# Design review: a nanobody against inorganic diphosphatase

The target was inorganic diphosphatase from Bacteroidota, possibly a single domain of it.

Target sequence: MINPWHDVSIGPNSPEYVTGVIEIPKGSKGKYELDKESGMLLLDRVLFSAVHYPANYGFIPQTFCEDHDPLDILIISQIDIPSMTLVKAKVIGVMRMIDGGEADDKIIAVAADDQSVNYYEDISELPPHLMKETHRFFRGL

Starting nanobody, numbered sequentially like the target: EVQLVESGGGVVQPGGSLRLSCVASRIIVEDAIMAWYRQTPGNQRDWLATIYPGGHLLYADSVKGRFTVSRDNAKNTVYLQMNSLRPEDTALYYCRDVLGNYWGQGTLVTVSS

The two are predicted to dock like this:
Amino acid sequence: MINPWHDVSIGPNSPEYVTGVIEIPKGSKGKYELDKESGMLLLDRVLFSAVHYPANYGFIPQTFCEDHDPLDILIISQIDIPSMTLVKAKVIGVMRMIDGGEADDKIIAVAADDQSVNYYEDISELPPHLMKETHRFFRGL
Amino acid sequence: EVQLVESGGGVVQPGGSLRLSCVASRIIVEDAIMAWYRQTPGNQRDWLATIYPGGHLLYADSVKGRFTVSRDNAKNTVYLQMNSLRPEDTALYYCRDVLGNYWGQGTLVTVSS
């Protein structure tokens, strides 16, 4: 079984561009997580609220932090990207969060091949309300 | 005005080790995406490794297993531990605040017998 955490190539040799593996498409009410033992997605839960994932959500393979999961990434695109899709992503910022006293940071990126968003260079260039709504979404989970 | 100062470069024999330091001011390295690069004459700077705010690390294939990035947040310093050095590792080494696009002036590493 291929394990996307470790077996997927990291892609380009630039810190501005990374490979993201999508777990949860934009607009999903399902919270999917990669099951590291099986390499398959596990449905962790269905969201109760009227809110949906505000962007495509997943992880950057081969990112190390001791015994912790790979680094989380939100990939902004005009489309809902299916789970288990590899995406070349341009990093434009970091959403810093604290959950339970520990850092729960998320990399903010745009899909590099999506011309509707790939001109953004920095998180401050996004529509002003987007990051506020995104931050609120994750605090409410 | 962000300032990044690399140090720890020098001359070392093949198979040797060096530890580079990057001391930052006017940014907090814990909050930044910090990266190490190197440059040989006549070439573009090559990315080597990244450390993310949460402590996650990402390495270029060319240095995996030989180089290790670490960080001391109390000293606002990022480190590059370089082991099993080879002559092709001879270069000027830079640290960078990736999103702020600030670079240090570099520290020279020479690997020769």

Every structure and every effect on binding reported here was computed, not measured in an experiment.

## 1. Binder position 31

With glutamine in place of Asp31 in CDR1, predicted affinity stood about level with that of the starting design, which remained the current lead. Aspartate had formed a salt bridge with the target's Arg96. Neutral glutamine only grazed that arginine, and the binder's Pro53 lost contact with it too, so the bridge appeared dispensable.

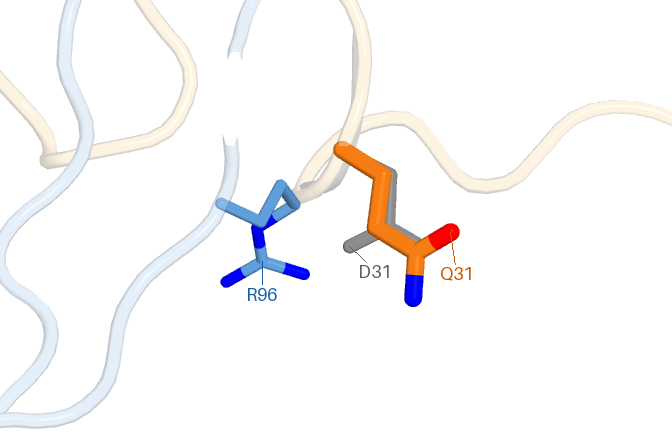
Glutamine in place of Asp31 beside the target's Arg96, with the old side chain gray, the new one orange and target residues blue. Here and below, any dashes link polar atoms that lie close in one sampled model; a bond that most other predictions lack is treated as absent in the text.

## 2. Binder positions 33 and 58

Phenylalanine in place of both Ile33 (CDR1) and Leu58 (CDR2) left the current lead the better predicted binder. Phe33 extended beyond the target's Val94 to Val91, Gly93 and Ile107. Phe58 exchanged the target's Ile10 and Gln62 for Leu71, and the binder's framework Trp47 also lost Ile10. The rings may have crowded the interface, though neither was tested alone.

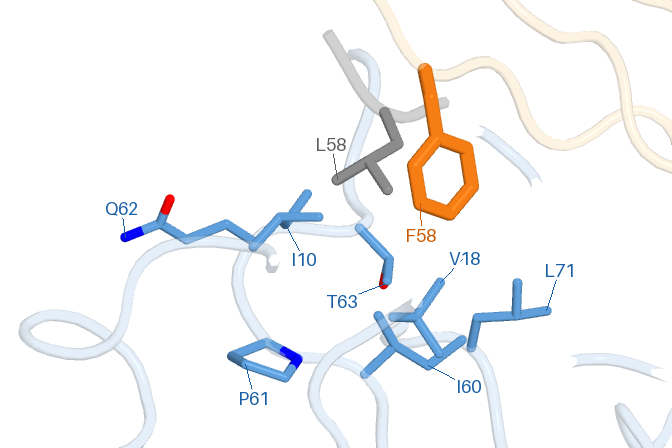
Phenylalanine in place of Leu58, with the target's Ile10, Gln62, Thr63 and Leu71.

## 3. Binder position 57

Tyrosine in place of Leu57 in CDR2 was predicted to improve binding, and this candidate became the current lead. Leucine had made a backbone-to-backbone hydrogen bond with the target's Phe64, whereas tyrosine rested against the target's Cys65. The broad ring plausibly covered this loop better.

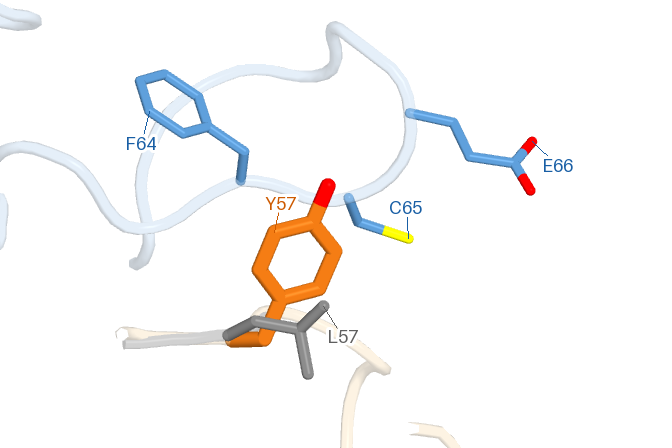
Tyrosine in place of Leu57, with the target's Phe64, Cys65 and Glu66.

## 4. Binder positions 30 and 98

Serine in place of Glu30 (CDR1), with asparagine in place of Val98 (CDR3), was flagged for a predicted affinity loss. Ser30 made a backbone hydrogen bond to the target's Arg96, which glutamate had only brushed. Asn98 kept the target's Pro15 but lost Glu16. A polar amide may have been a poor partner for the nonpolar proline ring.

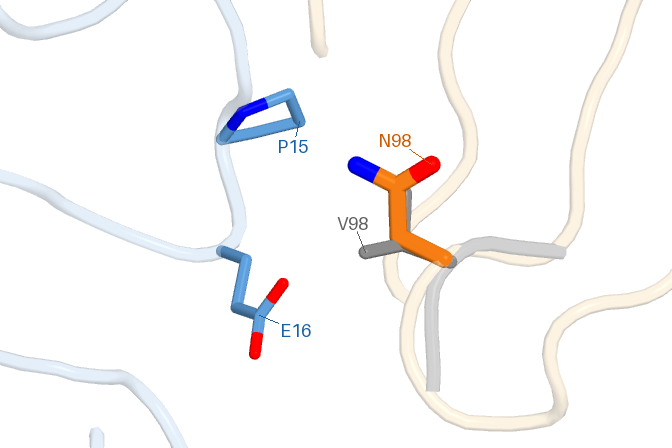
Asparagine in place of Val98, with the target's Pro15 and Glu16.

## 5. Binder positions 50, 54 and 99

Isoleucine in place of Thr50 and aspartate in place of Gly54 (both CDR2), with tryptophan in place of Leu99 (CDR3), made for a far worse predicted binder. No reliable bound arrangement emerged. In the current lead, Thr50 skimmed the target's Pro15, Gly54 hydrogen-bonded through its backbone to the target's Asp105, and Leu99 lay on the target's Val91, Ile92 and Gly93. Repulsion between aspartates and excess bulk were both possible causes.

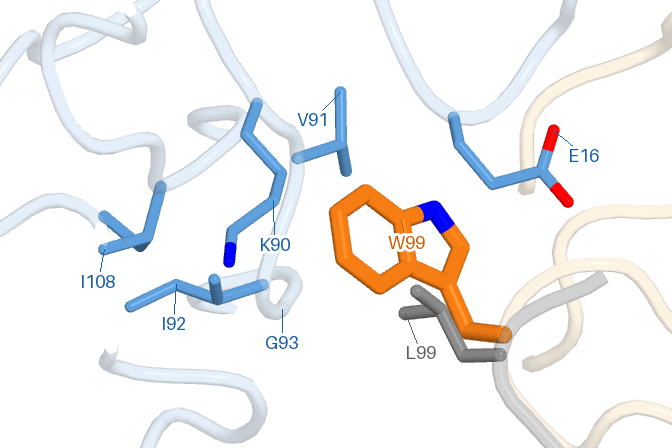
Tryptophan in place of Leu99, overlaid on the earlier design's pose, with the target's Val91, Ile92 and Gly93.

## 6. Binder positions 52, 57 and 98

With phenylalanine in place of Tyr52 (CDR2), leucine in place of Tyr57 and glycine in place of Val98, modelled recognition of the target deteriorated. Phe52 preserved contact with the target's Leu71 and Ile107. Leu57 traded the target's Cys65 for the old bond to Phe64, undoing an earlier gain. Gly98, lacking a side chain, scarcely reached the target's Pro15 and Glu16. Either of the last two changes could have explained the loss.

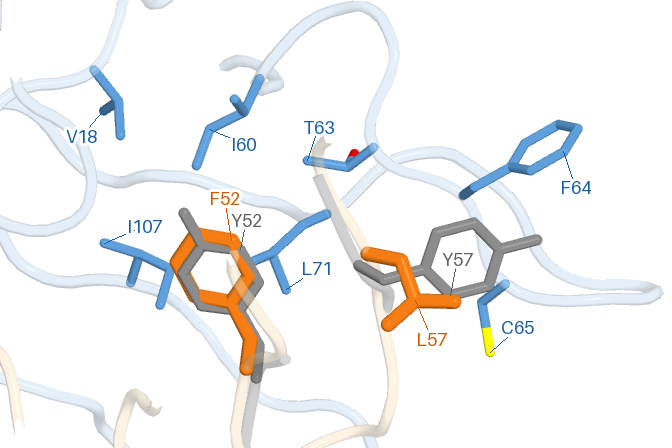
Phenylalanine in place of Tyr52 and leucine in place of Tyr57, with the target's Phe64, Cys65, Leu71 and Ile107.

## 7. Binder positions 55 and 99

After aspartate in place of Gly55 (CDR2) and isoleucine in place of Leu99, predicted affinity stood below that of the current lead. Ile99 met the same target residues as leucine. Position 55 stayed peripheral, shifting from the target's Cys65 toward His68, but the binder's Gly54 lost its bond to the target's Asp105. Removing a flexible glycine may have reshaped CDR2.

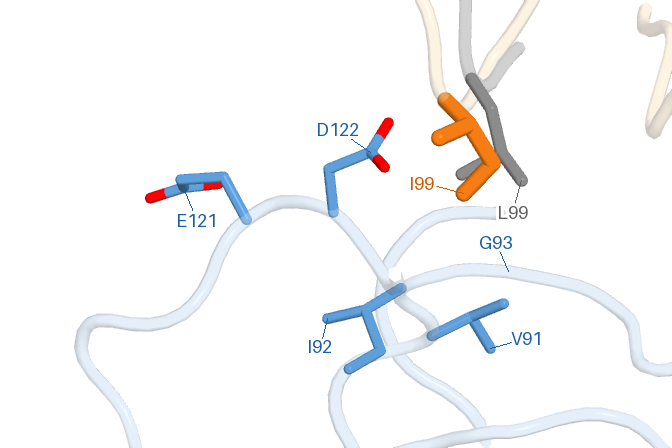
Isoleucine in place of Leu99, with the target's Val91, Ile92 and Gly93.

## 8. Binder positions 33 and 58

Given arginine in place of both Ile33 and Leu58, the candidate was predicted to trail the current lead by a wide margin. It could not be placed confidently on the target. Ile33 had covered the target's Val94, and Leu58 its Ile10, Gln62 and Thr63. Long, charged side chains were probably hard to accommodate against these uncharged surfaces.

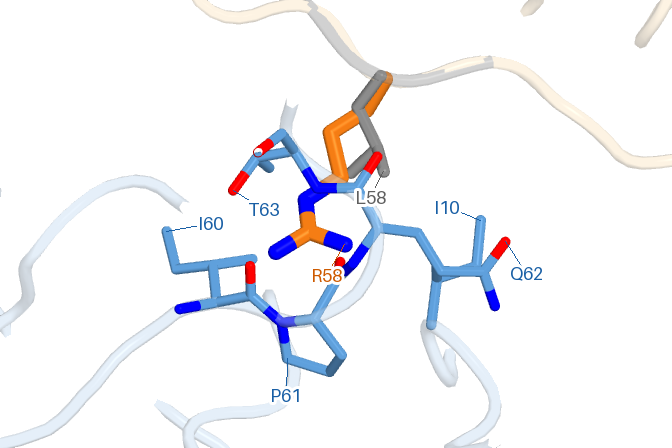
Arginine in place of Leu58, overlaid on the earlier design's pose, with the target's Ile10, Gln62 and Thr63.

## 9. Binder positions 31 and 54

Serine in place of Asp31, with asparagine in place of Gly54, was expected to compromise binding. Ser31 replaced the salt bridge to the target's Arg96 with a hydrogen bond. Asn54 lay against the target's Ala103, Asp104 and Asp105, bonding to the last one's backbone, while the binder's Pro53 moved from Arg96 to Asp105. The contacts did not explain the loss, although glycine can adopt backbone angles that strain other residues.

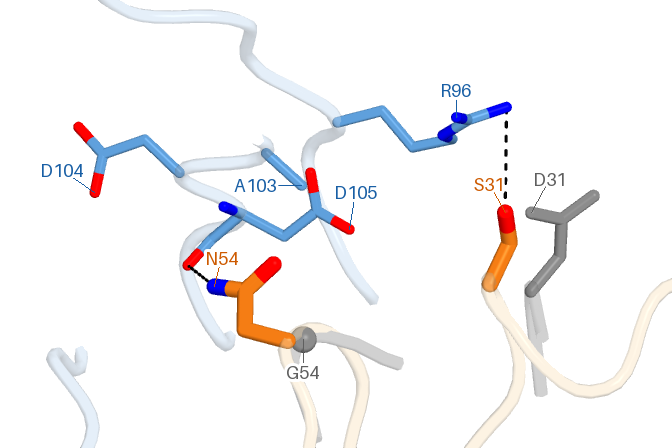
Asparagine in place of Gly54 and serine in place of Asp31, with the target's Arg96, Ala103, Asp104 and Asp105.

## 10. Binder positions 50 and 99

Phenylalanine in place of Thr50, with serine in place of Leu99, raised a flag for a large predicted affinity loss. The model found no dependable complex. A ring may not have fitted where threonine approached the target's Pro15, and small, polar serine was unlikely to replace leucine's cover of the target strand from Val91 to Gly93.

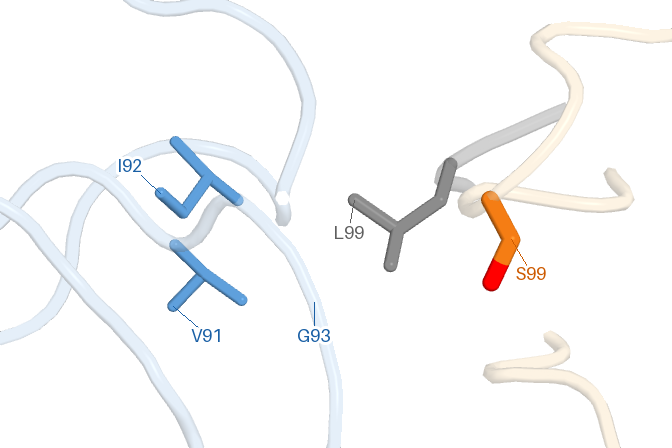
Serine in place of Leu99, with the target's Val91, Ile92 and Gly93.

## 11. Binder position 56

Isoleucine in place of His56 in CDR2 made for a worse predicted binder. Histidine had contacted the target's Thr63, Phe64, Pro70 and Leu71 and hydrogen-bonded to the backbone of Asp69. Isoleucine retained only Thr63 and Leu71, and the binder's Gly54 lost its bond to the target's Asp105. This single change suggested that the site preferred a flat ring able to hydrogen-bond.

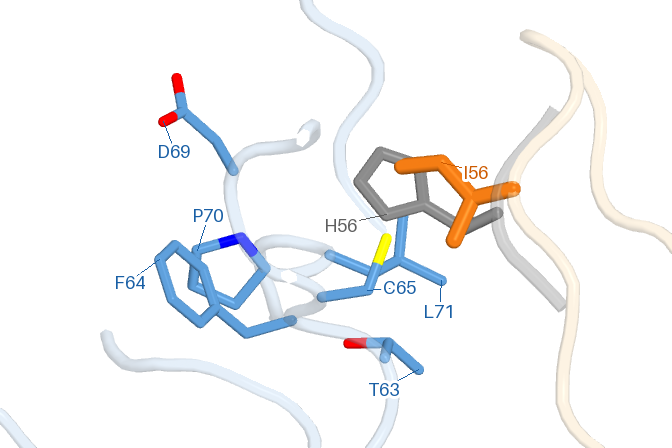
Isoleucine in place of His56, with the target's Thr63, Phe64, Asp69, Pro70 and Leu71.

## 12. Binder position 99

With valine in place of Leu99, predicted recognition of the target declined. Valine kept the target's Ile92 but lost Val91 and Gly93, and new contacts elsewhere did not compensate. One carbon shorter, it apparently lacked the reach to span this strand.

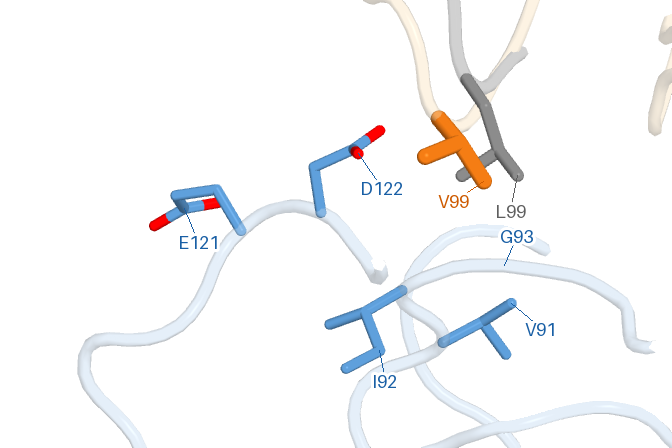
Valine in place of Leu99, with the target's Val91, Ile92 and Gly93.

## 13. Binder positions 53 and 58

Valine in place of Pro53 (CDR2), with phenylalanine in place of Leu58, put predicted affinity below that of the current lead. Val53 kept the target's Val94 but exchanged Arg96 for Asp105. Phe58 left the target's Ile10 and Thr63 for Pro12, keeping Gln62. Hydrogen bonds from the binder's Gly54 and Lys64 to the target's Asp105 and Gln62, respectively, disappeared, suggesting that CDR2 sat less well.

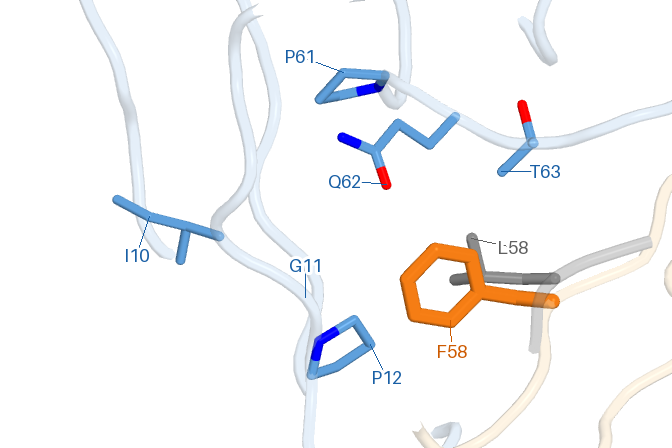
Phenylalanine in place of Leu58, with the target's Ile10, Pro12, Gln62 and Thr63.

## 14. Binder positions 56 and 58

With tyrosine in place of His56 and serine in place of Leu58, the candidate was predicted to far outperform the current lead, and replaced it. Tyr56 kept histidine's contacts, including the bond to the target's Asp69 backbone, and added Cys65. Ser58 only skirted the target's Ile10, Gln62 and Thr63, where leucine had made firm contact. Less bulk may have let CDR2 settle better, but the two contributions were not separated.

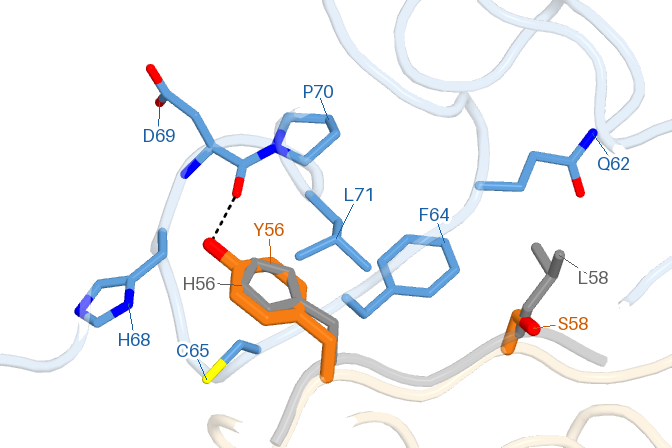
Tyrosine in place of His56 and serine in place of Leu58, with the target's Gln62, Phe64, Cys65, Asp69 and Leu71.

## 15. Binder positions 33 and 56

Leucine in place of both Ile33 and Tyr56 was expected to compromise binding severely. Leu33 lost the target's Val94 and found no stable partner. Leu56 kept the target's Phe64, Cys65 and Leu71 but lost Thr63, Pro70 and the bond to Asp69. This echoed isoleucine at position 56, although position 33 may have shared the blame.

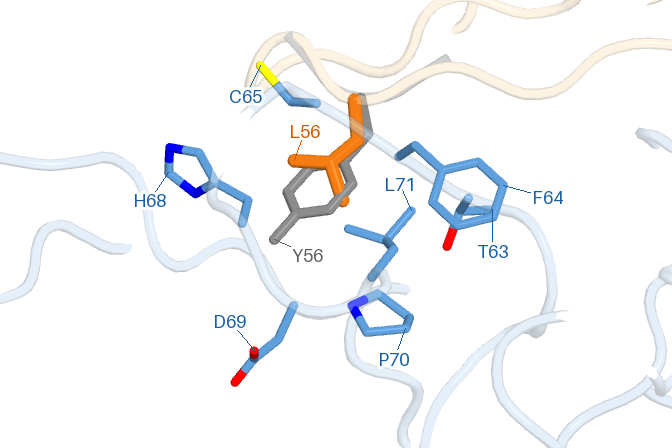
Leucine in place of Tyr56, with the target's Thr63, Phe64, Cys65, Asp69, Pro70 and Leu71.

## 16. Binder positions 30, 56 and 98

Lysine in place of Glu30, histidine in place of Tyr56 and alanine in place of Val98 were together flagged for a predicted affinity gain, and became the current lead. Lys30 kept the backbone bond to the target's Arg96 that glutamate had by then formed. His56 matched tyrosine's contacts and added a bond to the target's Leu71 backbone. Ala98 retained the target's Pro15 but released Glu16, and the binder's Ile33 gained Pro15. No single change could be credited, but tyrosine was evidently not essential with Ser58 present.

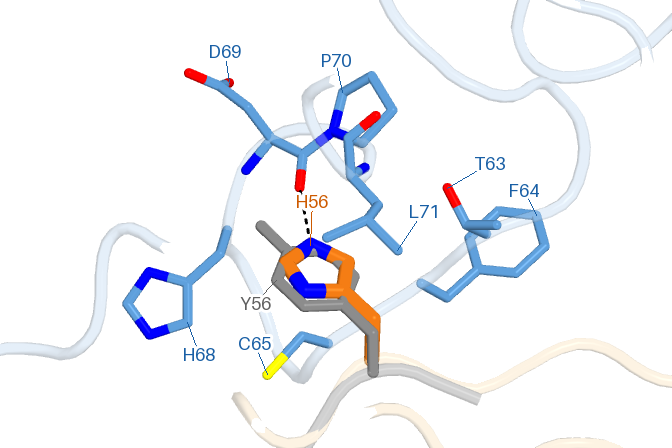
Histidine in place of Tyr56, with the target's Thr63, Phe64, Cys65, Asp69, Pro70 and Leu71.

## 17. Binder position 98

Proline in place of Ala98 made for an essentially unchanged predicted binder, so alanine stayed. Both contacted the target's Pro15, although the binder's Arg96 packed less against the target's Glu16 with proline present. Either compact, nonpolar residue seemed adequate.

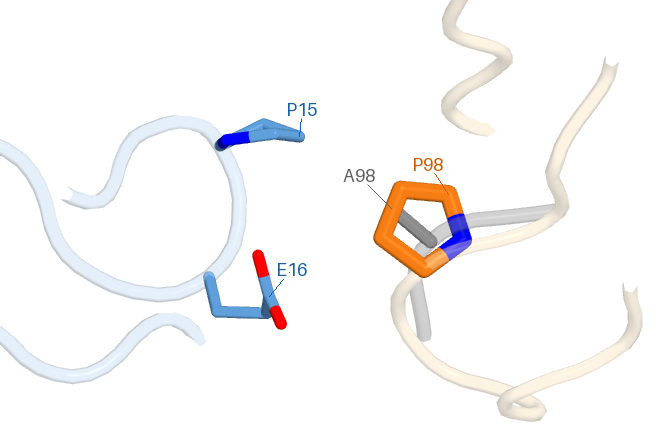
Proline in place of Ala98, with the target's Pro15 and Glu16.

## 18. Binder position 53

With tyrosine in place of Pro53, modelled recognition of the target deteriorated sharply. Tyr53 kept the target's Val94 and exchanged Arg96 for Ile107, while the binder's Ile33 lost Val94 and its Tyr52 lost Ile107. The large ring appeared to displace its neighbors from their hydrophobic partners.

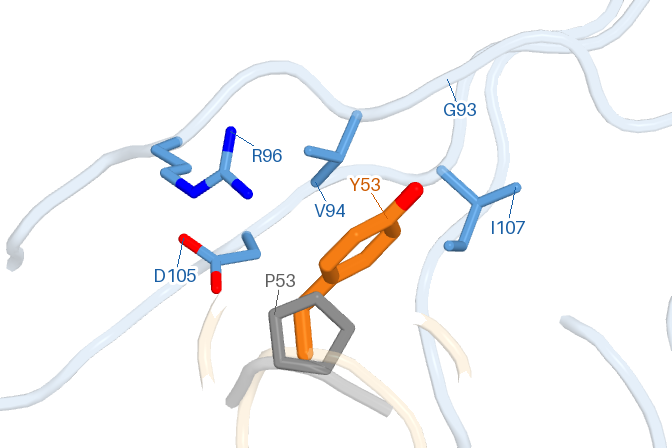
Tyrosine in place of Pro53, with the target's Val94, Arg96 and Ile107.

## The final design and what the predictions favored

Candidate 16 was the best overall, with a confidently modelled interface and far better predicted binding than the start. It carried Lys30, Tyr57, Ser58 and Ala98.

Final sequence: EVQLVESGGGVVQPGGSLRLSCVASRIIVKDAIMAWYRQTPGNQRDWLATIYPGGHYSYADSVKGRFTVSRDNAKNTVYLQMNSLRPEDTALYYCRDALGNYWGQGTLVTVSS

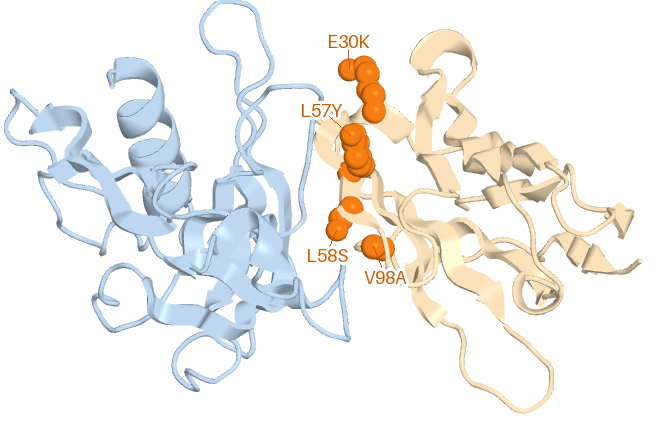
The whole final complex, with the target pale blue, the binder pale orange and side chains that differ from the start as orange spheres.

The predictions favored a CDR2 fitted to the target's loop from Gln62 to Leu71. Binder position 56 suited histidine or tyrosine, rings that bonded to the target's Asp69 backbone. Position 57 preferred tyrosine to leucine, and Tyr57 ended up against the target's Phe64 with the backbone bond restored. Small, polar Ser58 bonded to the target's Gln62 backbone, though its benefit was never isolated.

On the target's hydrophobic strands, the predictions favored keeping the binder's Ile33 and Pro53 against Val94, its Tyr52 against Ile107, and its Leu99 against Val91 and Gly93. Alanine or proline at binder position 98 suited the target's Pro15. The binder's Gly54 bonded to the target's Asp105, and the binder's Arg96 formed a salt bridge with the target's Glu16. The bridge from binder Asp31 appeared optional.

The clearest binder changes to avoid, each tested alone, were isoleucine at 56, valine at 99 and tyrosine at 53. Larger residues at 50, phenylalanine or arginine at 33 and 58, and replacements for Gly54 or Gly55 were disfavored only in combinations, so those cautions were less certain.